Designing a minibinder against ribosomal protein uL14

The target was large ribosomal subunit protein uL14 from Thermoplasma volcanium.

Target sequence: MKGIAGREIRGLPLGANIVCADNTGARSISLIDVKAYHGKARRIPAAGVGDMFIASVKKGTPEMRSKVVYAVVIRQKRPYRRPDGTMVEFEDNAAVLVTPDGEVRGSEIKGPVAREAAERWPRIAAIASIIV

Starting binder: DFFERAERVFKAFFDAIDDGVELSDEDIRQYARNLVAAIADMRGDLSEDEQEEMVEIFVRMFERMIRENQ

In silico complex, binder last:
Amino acid sequence: MKGIAGREIRGLPLGANIVCADNTGARSISLIDVKAYHGKARRIPAAGVGDMFIASVKKGTPEMRSKVVYAVVIRQKRPYRRPDGTMVEFEDNAAVLVTPDGEVRGSEIKGPVAREAAERWPRIAAIASIIV
Amino acid sequence: DFFERAERVFKAFFDAIDDGVELSDEDIRQYARNLVAAIADMRGDLSEDEQEEMVEIFVRMFERMIRENQ
Repeated sequence: MKGIAGREIRGLPLGANIVCADNTGARSISLIDVKAYHGKARRIPAAGVGDMFIASVKKGTPEMRSKVVYAVVIRQKRPYRRPDGTMVEFEDNAAVLVTPDGEVRGSEIKGPVAREAAERWPRIAAIASIIV
Repeated sequence: DFFERAERVFKAFFDAIDDGVELSDEDIRQYARNLVAAIADMRGDLSEDEQEEMVEIFVRMFERMIRENQ
């Protein structure tokens, strides 16, 4: 394999369009910053499964549209490897809305939640229907 | 604070496109610059080069939102 220009994209990049999988009224959100990004002189941030990020609500109910929210990635399309060697890949990029303290804003999540997100965020795990 | 500044940018942007305002390239770039300024002030660790790169990313993001709203 050669030409690995895309290999280092380990998550959702800045500006990415992301499905909102909860029932808060947000349907799609755009990533504008990553909460966990702390390094000086770091390149443009990206968020992987289980990371909290800051986003704007692009589509949703009139009340939700344009709001700036915290969210946690629950699914990502870019494959990643688990410690046991398993490769994981989802069909879409999705997130759920949270408070800064990690409380969920919604009451249910559509579709599967990656194990990594459920393990880091007990409140997300509590309303997940399927954890994979 | 950051959230108030960022929300003000997005609200102004969505209000403009909902009202049928034809946003120029410079208008779009100004929305992106305002958003990047808010992020840079919050973080405190972004170089000028990183900020310019972010402006270009957000210009493309806003352009995409305009196309999808049509």

Every structure here was computed, and every statement about binding was inferred from those models rather than measured.

Round 1. In silico, Phe10→Tyr, Ile17→Arg and Met65→Ile together lowered affinity sharply, and the binder could no longer be placed reliably. In the starting design, Phe10 on helix 1 had rested against target Ile32, Ser56 and Ser66, and Met65 on helix 3 against target Lys58, while Ile17 had no consistent contact. No single replacement could be blamed, and the starting design remained the parent sequence.

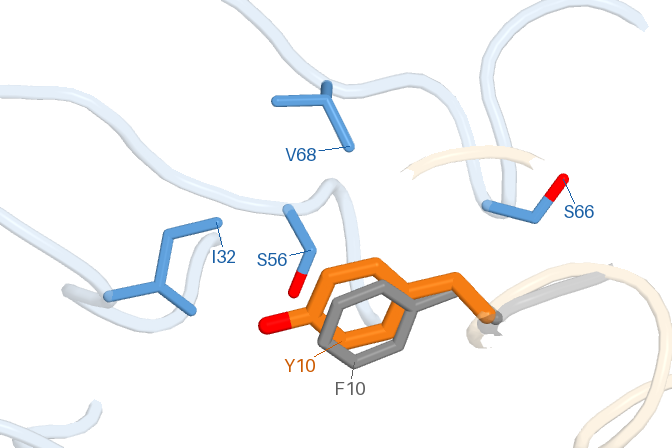
Phe10→Tyr overlaid on the parent's pose near target Ile32, Ser56, Ser66 and Val68, with the old side chain gray, the new one orange and target residues blue. Here and below, any dashes link polar atoms that lie close in one sampled model; some don't hold up in repeat predictions, and the text doesn't count them.

Round 2. When the binder took on Phe10→Tyr and Ile57→Asn, its predicted engagement was badly impaired. Tyr10 kept the same neighbours as phenylalanine, but Asn57 on helix 3 only grazed target Leu14 and Ile44, where isoleucine had fitted snugly. Target Ile32 also traded binder Leu35 for Ile39. A polar amide is a poor partner for aliphatic side chains, although the tyrosine may have contributed to the loss too.

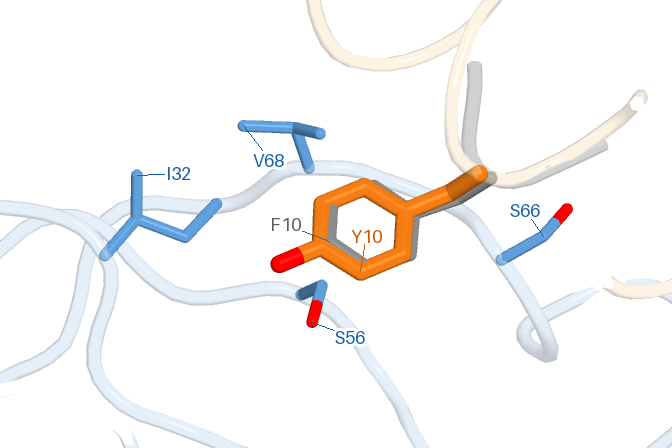
Phe10→Tyr beside target Ile32, Ser56, Ser66 and Val68.

Round 3. Predicted affinity for the Arg43→His variant went down steeply, with no dependable model of the complex. From helix 2, binder Arg43 had formed a salt bridge with target Asp33 and leaned on target Tyr37. Histidine is shorter and mostly neutral, so it probably could not stand in for that ion pair.

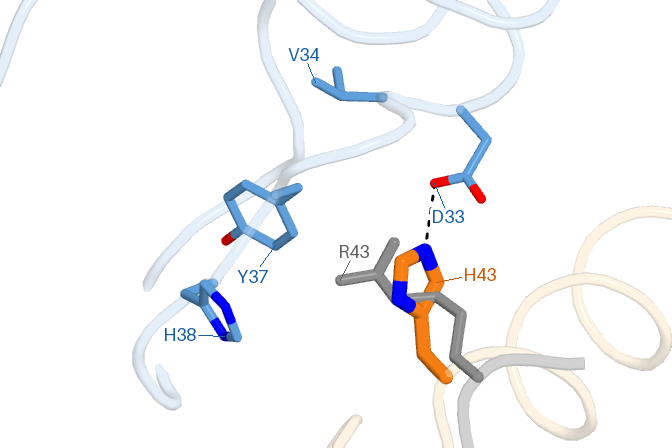
Arg43→His near target Asp33, Val34, Tyr37 and His38.

Round 4. In the models, Met65→Trp raised affinity for the target. The tryptophan kept the contact with target Lys58 and extended to target Ser30, while binder Phe10 picked up target Val68. A broad indole ring can cover both a small residue and the hydrocarbon stem of a lysine, which plausibly explained the gain. This variant became the parent sequence.

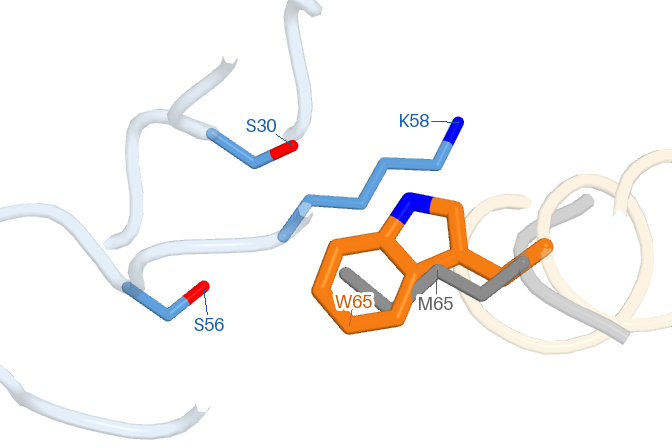
Met65→Trp with target Ser30, Ser56 and Lys58.

Round 5. With Lys11→Arg in the binder, predicted engagement was essentially preserved. Both side chains merely brushed target Ser66 from helix 1, so the exchange kept the charge and added no real contact. The parent sequence retained lysine.

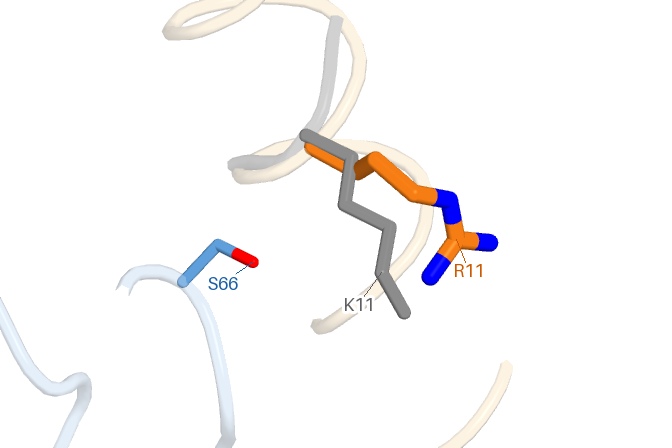
Lys11→Arg next to target Ser66.

Round 6. Predicted affinity for the Arg43→Gln variant fell a long way, and the binder's position became uncertain. Glutamine can donate hydrogen bonds but has no charge to pair with target Asp33. Together with round 3, this suggested that the parent sequence relied heavily on that salt bridge.

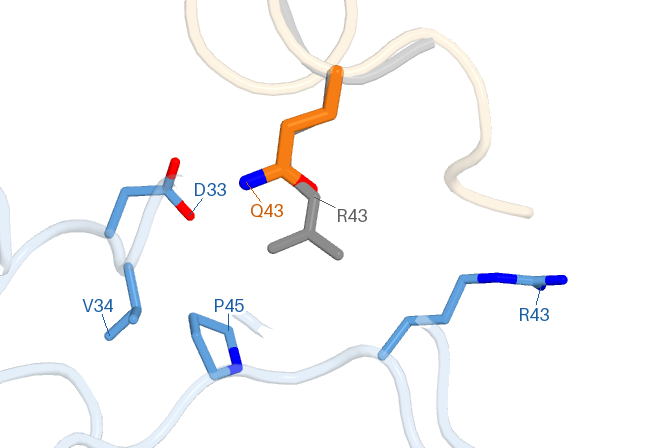
Arg43→Gln overlaid on the parent's pose, with target Asp33, Val34, Arg43 and Pro45.

Round 7. In silico, Phe2→Tyr, Asp18→Ser and Phe58→His greatly weakened binding and left no trustworthy pose. On helix 1, Phe2 had lain against target Ile54 and Asp18 had paired with target Arg65; on helix 3, Phe58 had covered target Leu14 and Ile32. The set removed a salt bridge and made hydrophobic contacts more polar, and any of these could have mattered.

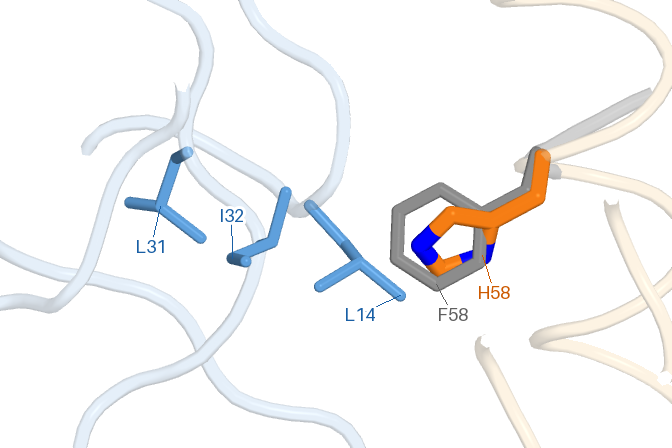
Phe58→His overlaid on the parent's pose, with target Leu14, Leu31 and Ile32.

Round 8. Once the binder carried Glu7→Tyr, Met42→Ala and Arg64→Lys, its predicted engagement was severely impaired, with no convincing arrangement on the target. Glu7 on helix 1 had touched target Lys67 and hydrogen-bonded to the backbone of target Val68. Met42 on helix 2 had met target Ile54, and Arg64 on helix 3 had bonded to the backbone of target Gly15. Backbone hydrogen bonds demand precise reach, and alanine fills little of methionine's space, so each replacement was a suspect.

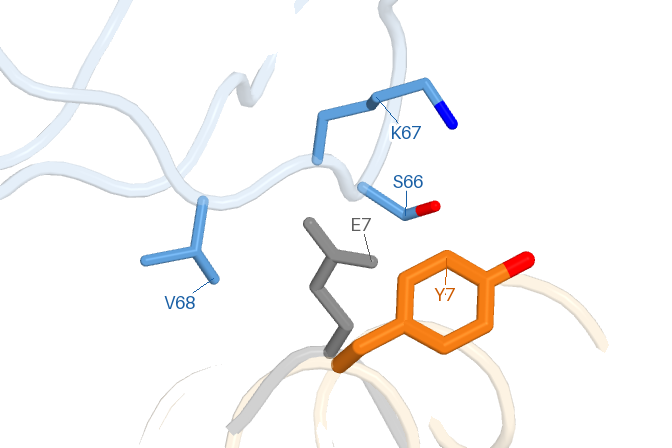
Glu7→Tyr overlaid on the parent's pose, with target Ser66, Lys67 and Val68.

Round 9. Predicted affinity for the variant with Phe14→Leu and Glu50→Asp went up. Binder Leu14 on helix 1 stayed against target Arg65 and Ser66 but let go of target Lys58, against which binder Glu68 now packed. On helix 3, Glu50 had rested on target Arg43, whereas Asp50 only skimmed target Arg42, Arg43 and Ile44. Binder Phe10 also lost target Val68. The smaller leucine may have eased crowding around the lysine, but the contacts gave no clear explanation. Both replacements entered the parent sequence.

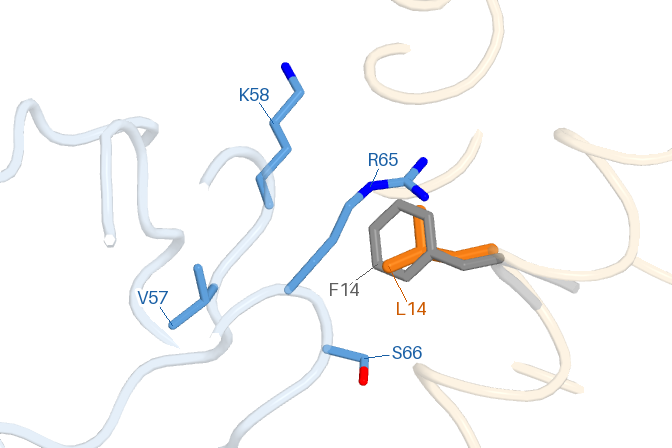
Phe14→Leu among target Val57, Lys58, Arg65 and Ser66.

Round 10. In the calculations, Glu53→Arg lowered affinity by a wide margin. Glu53 on helix 3 had sat against target Ile44, but the arginine found no lasting partner. Helix 1 loosened too, with binder Glu7 losing target Val68 and binder Leu14 losing target Arg65. Reversing the charge near target Arg42 and Arg43 may have been unfavorable in this particular parent sequence.

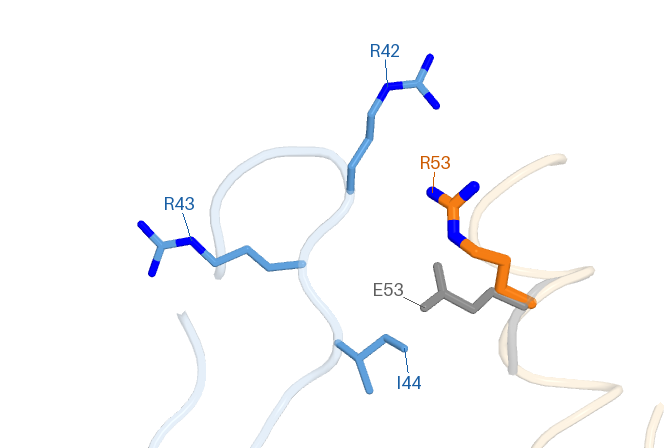
Glu53→Arg near target Arg42, Arg43 and Ile44.

Round 11. When the binder took on Asp27→Glu, its expected engagement was preserved. This helix 2 position made no regular contact with the target in either form, and the charge was unchanged. The parent sequence kept aspartate.

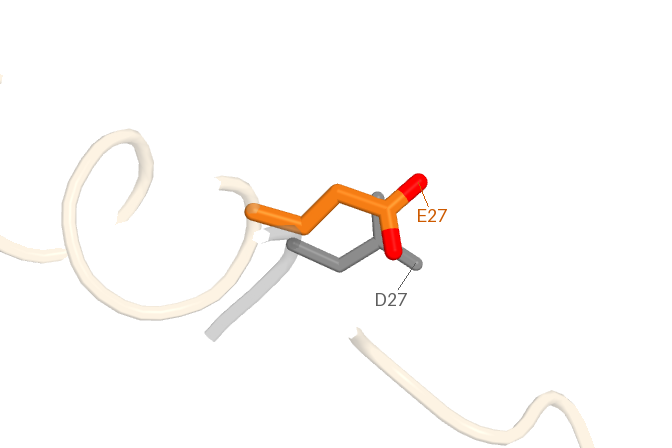
Asp27→Glu, with no target residue near enough to draw.

Round 12. Predicted affinity for the variant with Lys11→Arg, Glu53→Arg and Met54→Arg rose. Arg11 now hydrogen-bonded to target Ser66, and Arg53 lay along target Arg42 and Ile44. On helix 3, Met54 had touched target Leu14 and Ile44; Arg54 kept the leucine, reached target Pro45 and formed a salt bridge with target Asp33. Binder Arg43 also gained a hydrogen bond to the backbone of target Tyr37.

Alone, Lys11→Arg had been neutral and Glu53→Arg very costly in the predictions. That made Arg54, with a stem for packing and a charged tip for the aspartate, an attractive explanation, but it was never tested separately. All three were carried into the parent sequence.

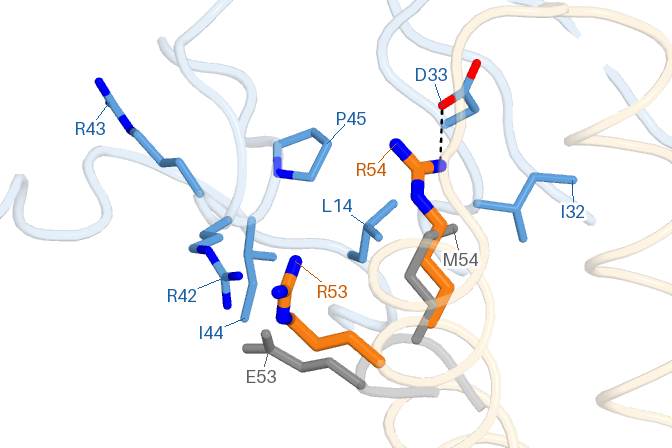
Met54→Arg and Glu53→Arg with target Leu14, Asp33, Arg42, Ile44 and Pro45.

Round 13. In silico, Phe3→Tyr, Ile57→Leu and Asn69→Arg reduced affinity. Tyr3 on helix 1 kept target Val68 and Tyr70, hydrogen-bonding to the latter, but lost target Val69. Leu57 held the same partners as isoleucine. At the end of helix 3, Arg69 put a positive charge close to target Arg65, which asparagine had scarcely touched, and binder Glu68 stopped packing against target Lys58. Repulsion was a plausible cause, though not an isolated one.

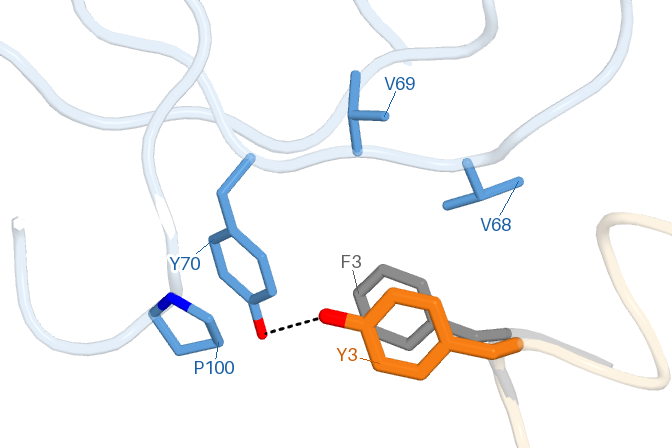
Phe3→Tyr beside target Val68, Val69, Tyr70 and Pro100.

Round 14. With Glu68→Arg in the binder, predicted engagement was impaired. Glu68 on helix 3 had both packed and formed a salt bridge with target Lys58, whereas arginine settled on nothing. Binder Arg43 also lost its bond to the backbone of target Tyr37. The simplest reading was that the lysine favored an acidic partner.

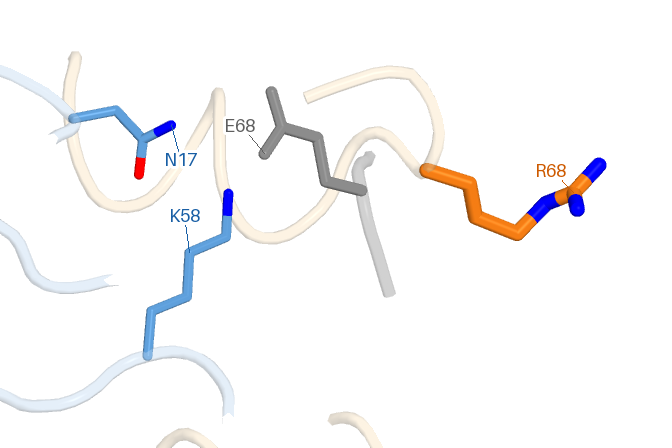
Glu68→Arg near target Asn17 and Lys58.

Round 15. Predicted affinity for the variant with Phe3→Gln, Leu14→Val and Asp50→Glu stayed about the same. Gln3 exchanged the ring's packing on target Val68, Val69 and Tyr70 for a hydrogen bond to the Val68 backbone. Val14 kept target Ser66 but not Arg65, and Glu50 lost aspartate's faint touch on target Arg42. Binder Trp65 gained target Val57, while Arg11 stopped packing on target Ser66. Gains and losses may have cancelled, and the parent sequence stood.

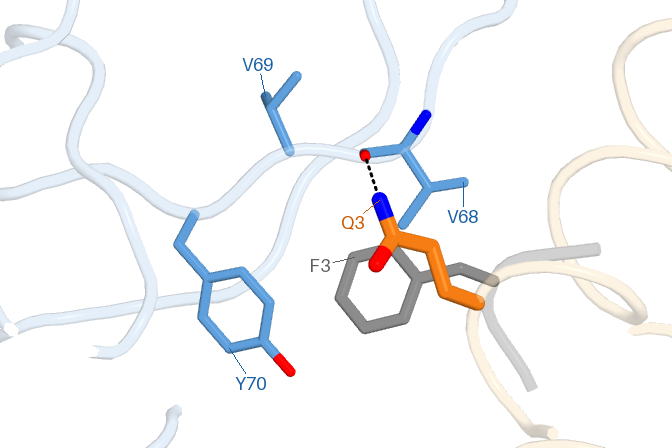
Phe3→Gln beside target Val68, Val69 and Tyr70.

Round 16. In the models, Arg43→His, Arg64→Glu and Trp65→Tyr lowered affinity. His43 hydrogen-bonded to target Asp33 but lacked arginine's salt bridge and its bonds to the backbone of target Val34 and Tyr37. Glu64, unable to donate a hydrogen bond, lost the backbone of target Gly15. Tyr65 kept much of tryptophan's footprint and hydrogen-bonded to target Ser30 and Ser56, so the other replacements seemed likelier causes. Unlike in round 3, the complex held with His43, perhaps because binder Arg54 was now available to pair with Asp33.

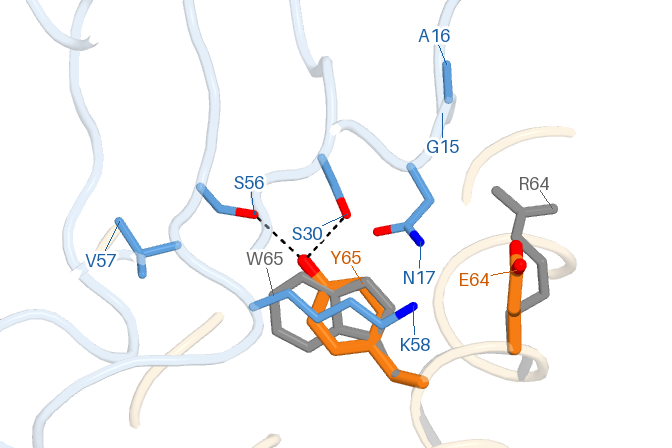
Trp65→Tyr and Arg64→Glu with target Gly15, Ser30, Ser56 and Lys58.

Round 17. When the binder took on Met61→Phe, its predicted engagement was heavily impaired. The ring on helix 3 touched target Gly15 and Ser30 just as methionine had, but other contacts suffered. Binder Trp65 lost target Ser30, binder Leu35 lost target Ile32, and binder Arg64 came close to the similarly charged target Lys58. The rigid ring probably shifted neighbours that a flexible methionine had accommodated.

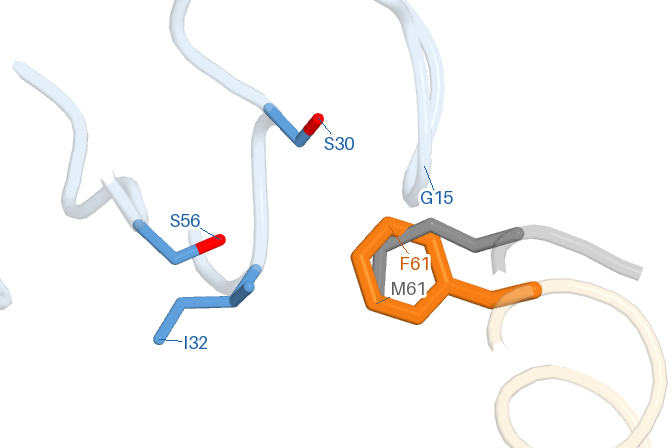
Met61→Phe among target Gly15, Ser30, Ile32 and Ser56.

Round 18. Predicted affinity for the Leu14→Ile variant was about unchanged. Isoleucine met target Arg65 and Ser66 as leucine had, although binder Arg11 no longer packed against that serine. The site appeared to tolerate either branching pattern, and leucine stayed in the parent sequence.

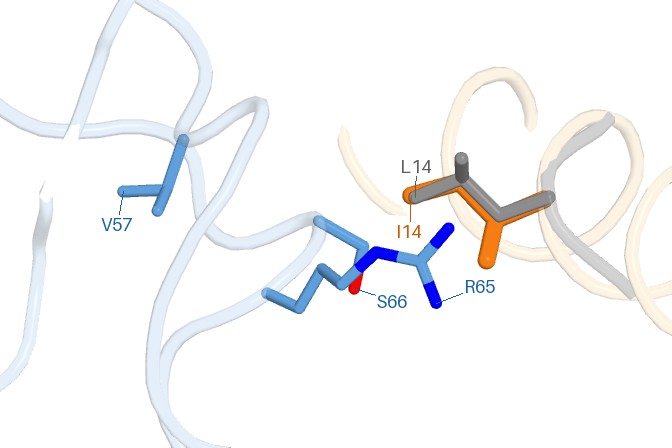
Leu14→Ile near target Val57, Arg65 and Ser66.

Round 19. In silico, Arg54→Pro cut affinity drastically, and no reliable complex emerged. Proline could not supply arginine's salt bridge to target Asp33 and had little reach toward target Leu14 and Pro45. Lacking a backbone NH, it may also have distorted helix 3, so this result did not measure the worth of the salt bridge alone.

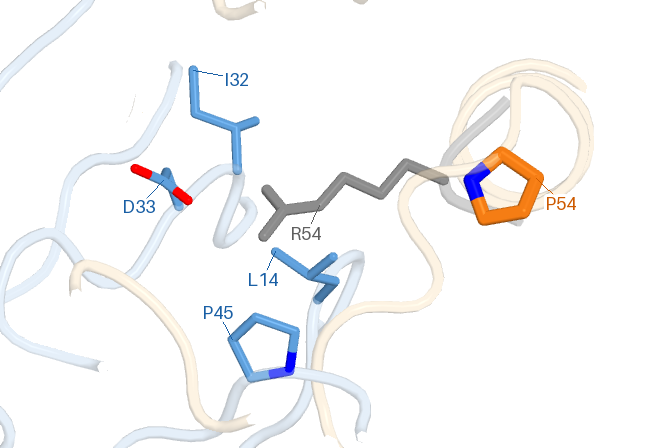
Arg54→Pro overlaid on the parent's pose, with target Leu14, Ile32, Asp33 and Pro45.

The best design overall came from round 12 and carried Lys11→Arg, Phe14→Leu, Glu50→Asp, Glu53→Arg, Met54→Arg and Met65→Trp. Its interface was modelled with confidence, and its predicted binding was far better than that of the starting design.

Final binder: DFFERAERVFRAFLDAIDDGVELSDEDIRQYARNLVAAIADMRGDLSEDDQERRVEIFVRMFERWIRENQ

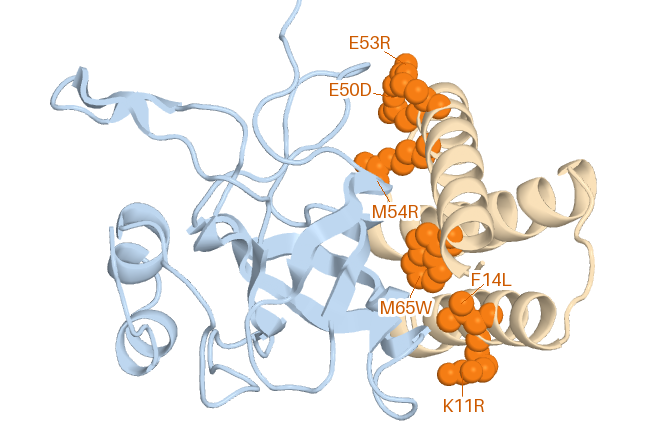
The whole final complex, with the target pale blue, the binder pale orange and side chains that differ from the start as orange spheres.

The predictions favored hydrophobic cover for target Leu14, Ile32, Ile44 and Ile54, supplied by binder Phe2, Phe10, Leu35, Met42, Ile57 and Phe58. They preferred flexible methionine at binder position 61 and a large aromatic at 65, over target Ser30 and Lys58. A medium aliphatic residue sufficed at binder position 14, while positions 3 and 27 appeared more forgiving.

Around that core, the models favored matched charges: binder Arg43 and Arg54 at target Asp33, binder Glu68 at target Lys58, and binder Asp18 at target Arg65. Binder Glu7 and Arg64 added hydrogen bonds to the backbone of target Val68 and Gly15. Several of these residues were changed only in groups or never, so the clearest evidence was for binder positions 43, 61, 65 and 68.

The predictions argued against removing the binder's positive charge at 43, or introducing phenylalanine at 61, proline at 54 or arginine at 68. Less certainly, they disfavored polar residues at binder positions 57 and 58 and arginine at 69. Arginine at binder position 53 was favored only in the company of Arg11 and Arg54.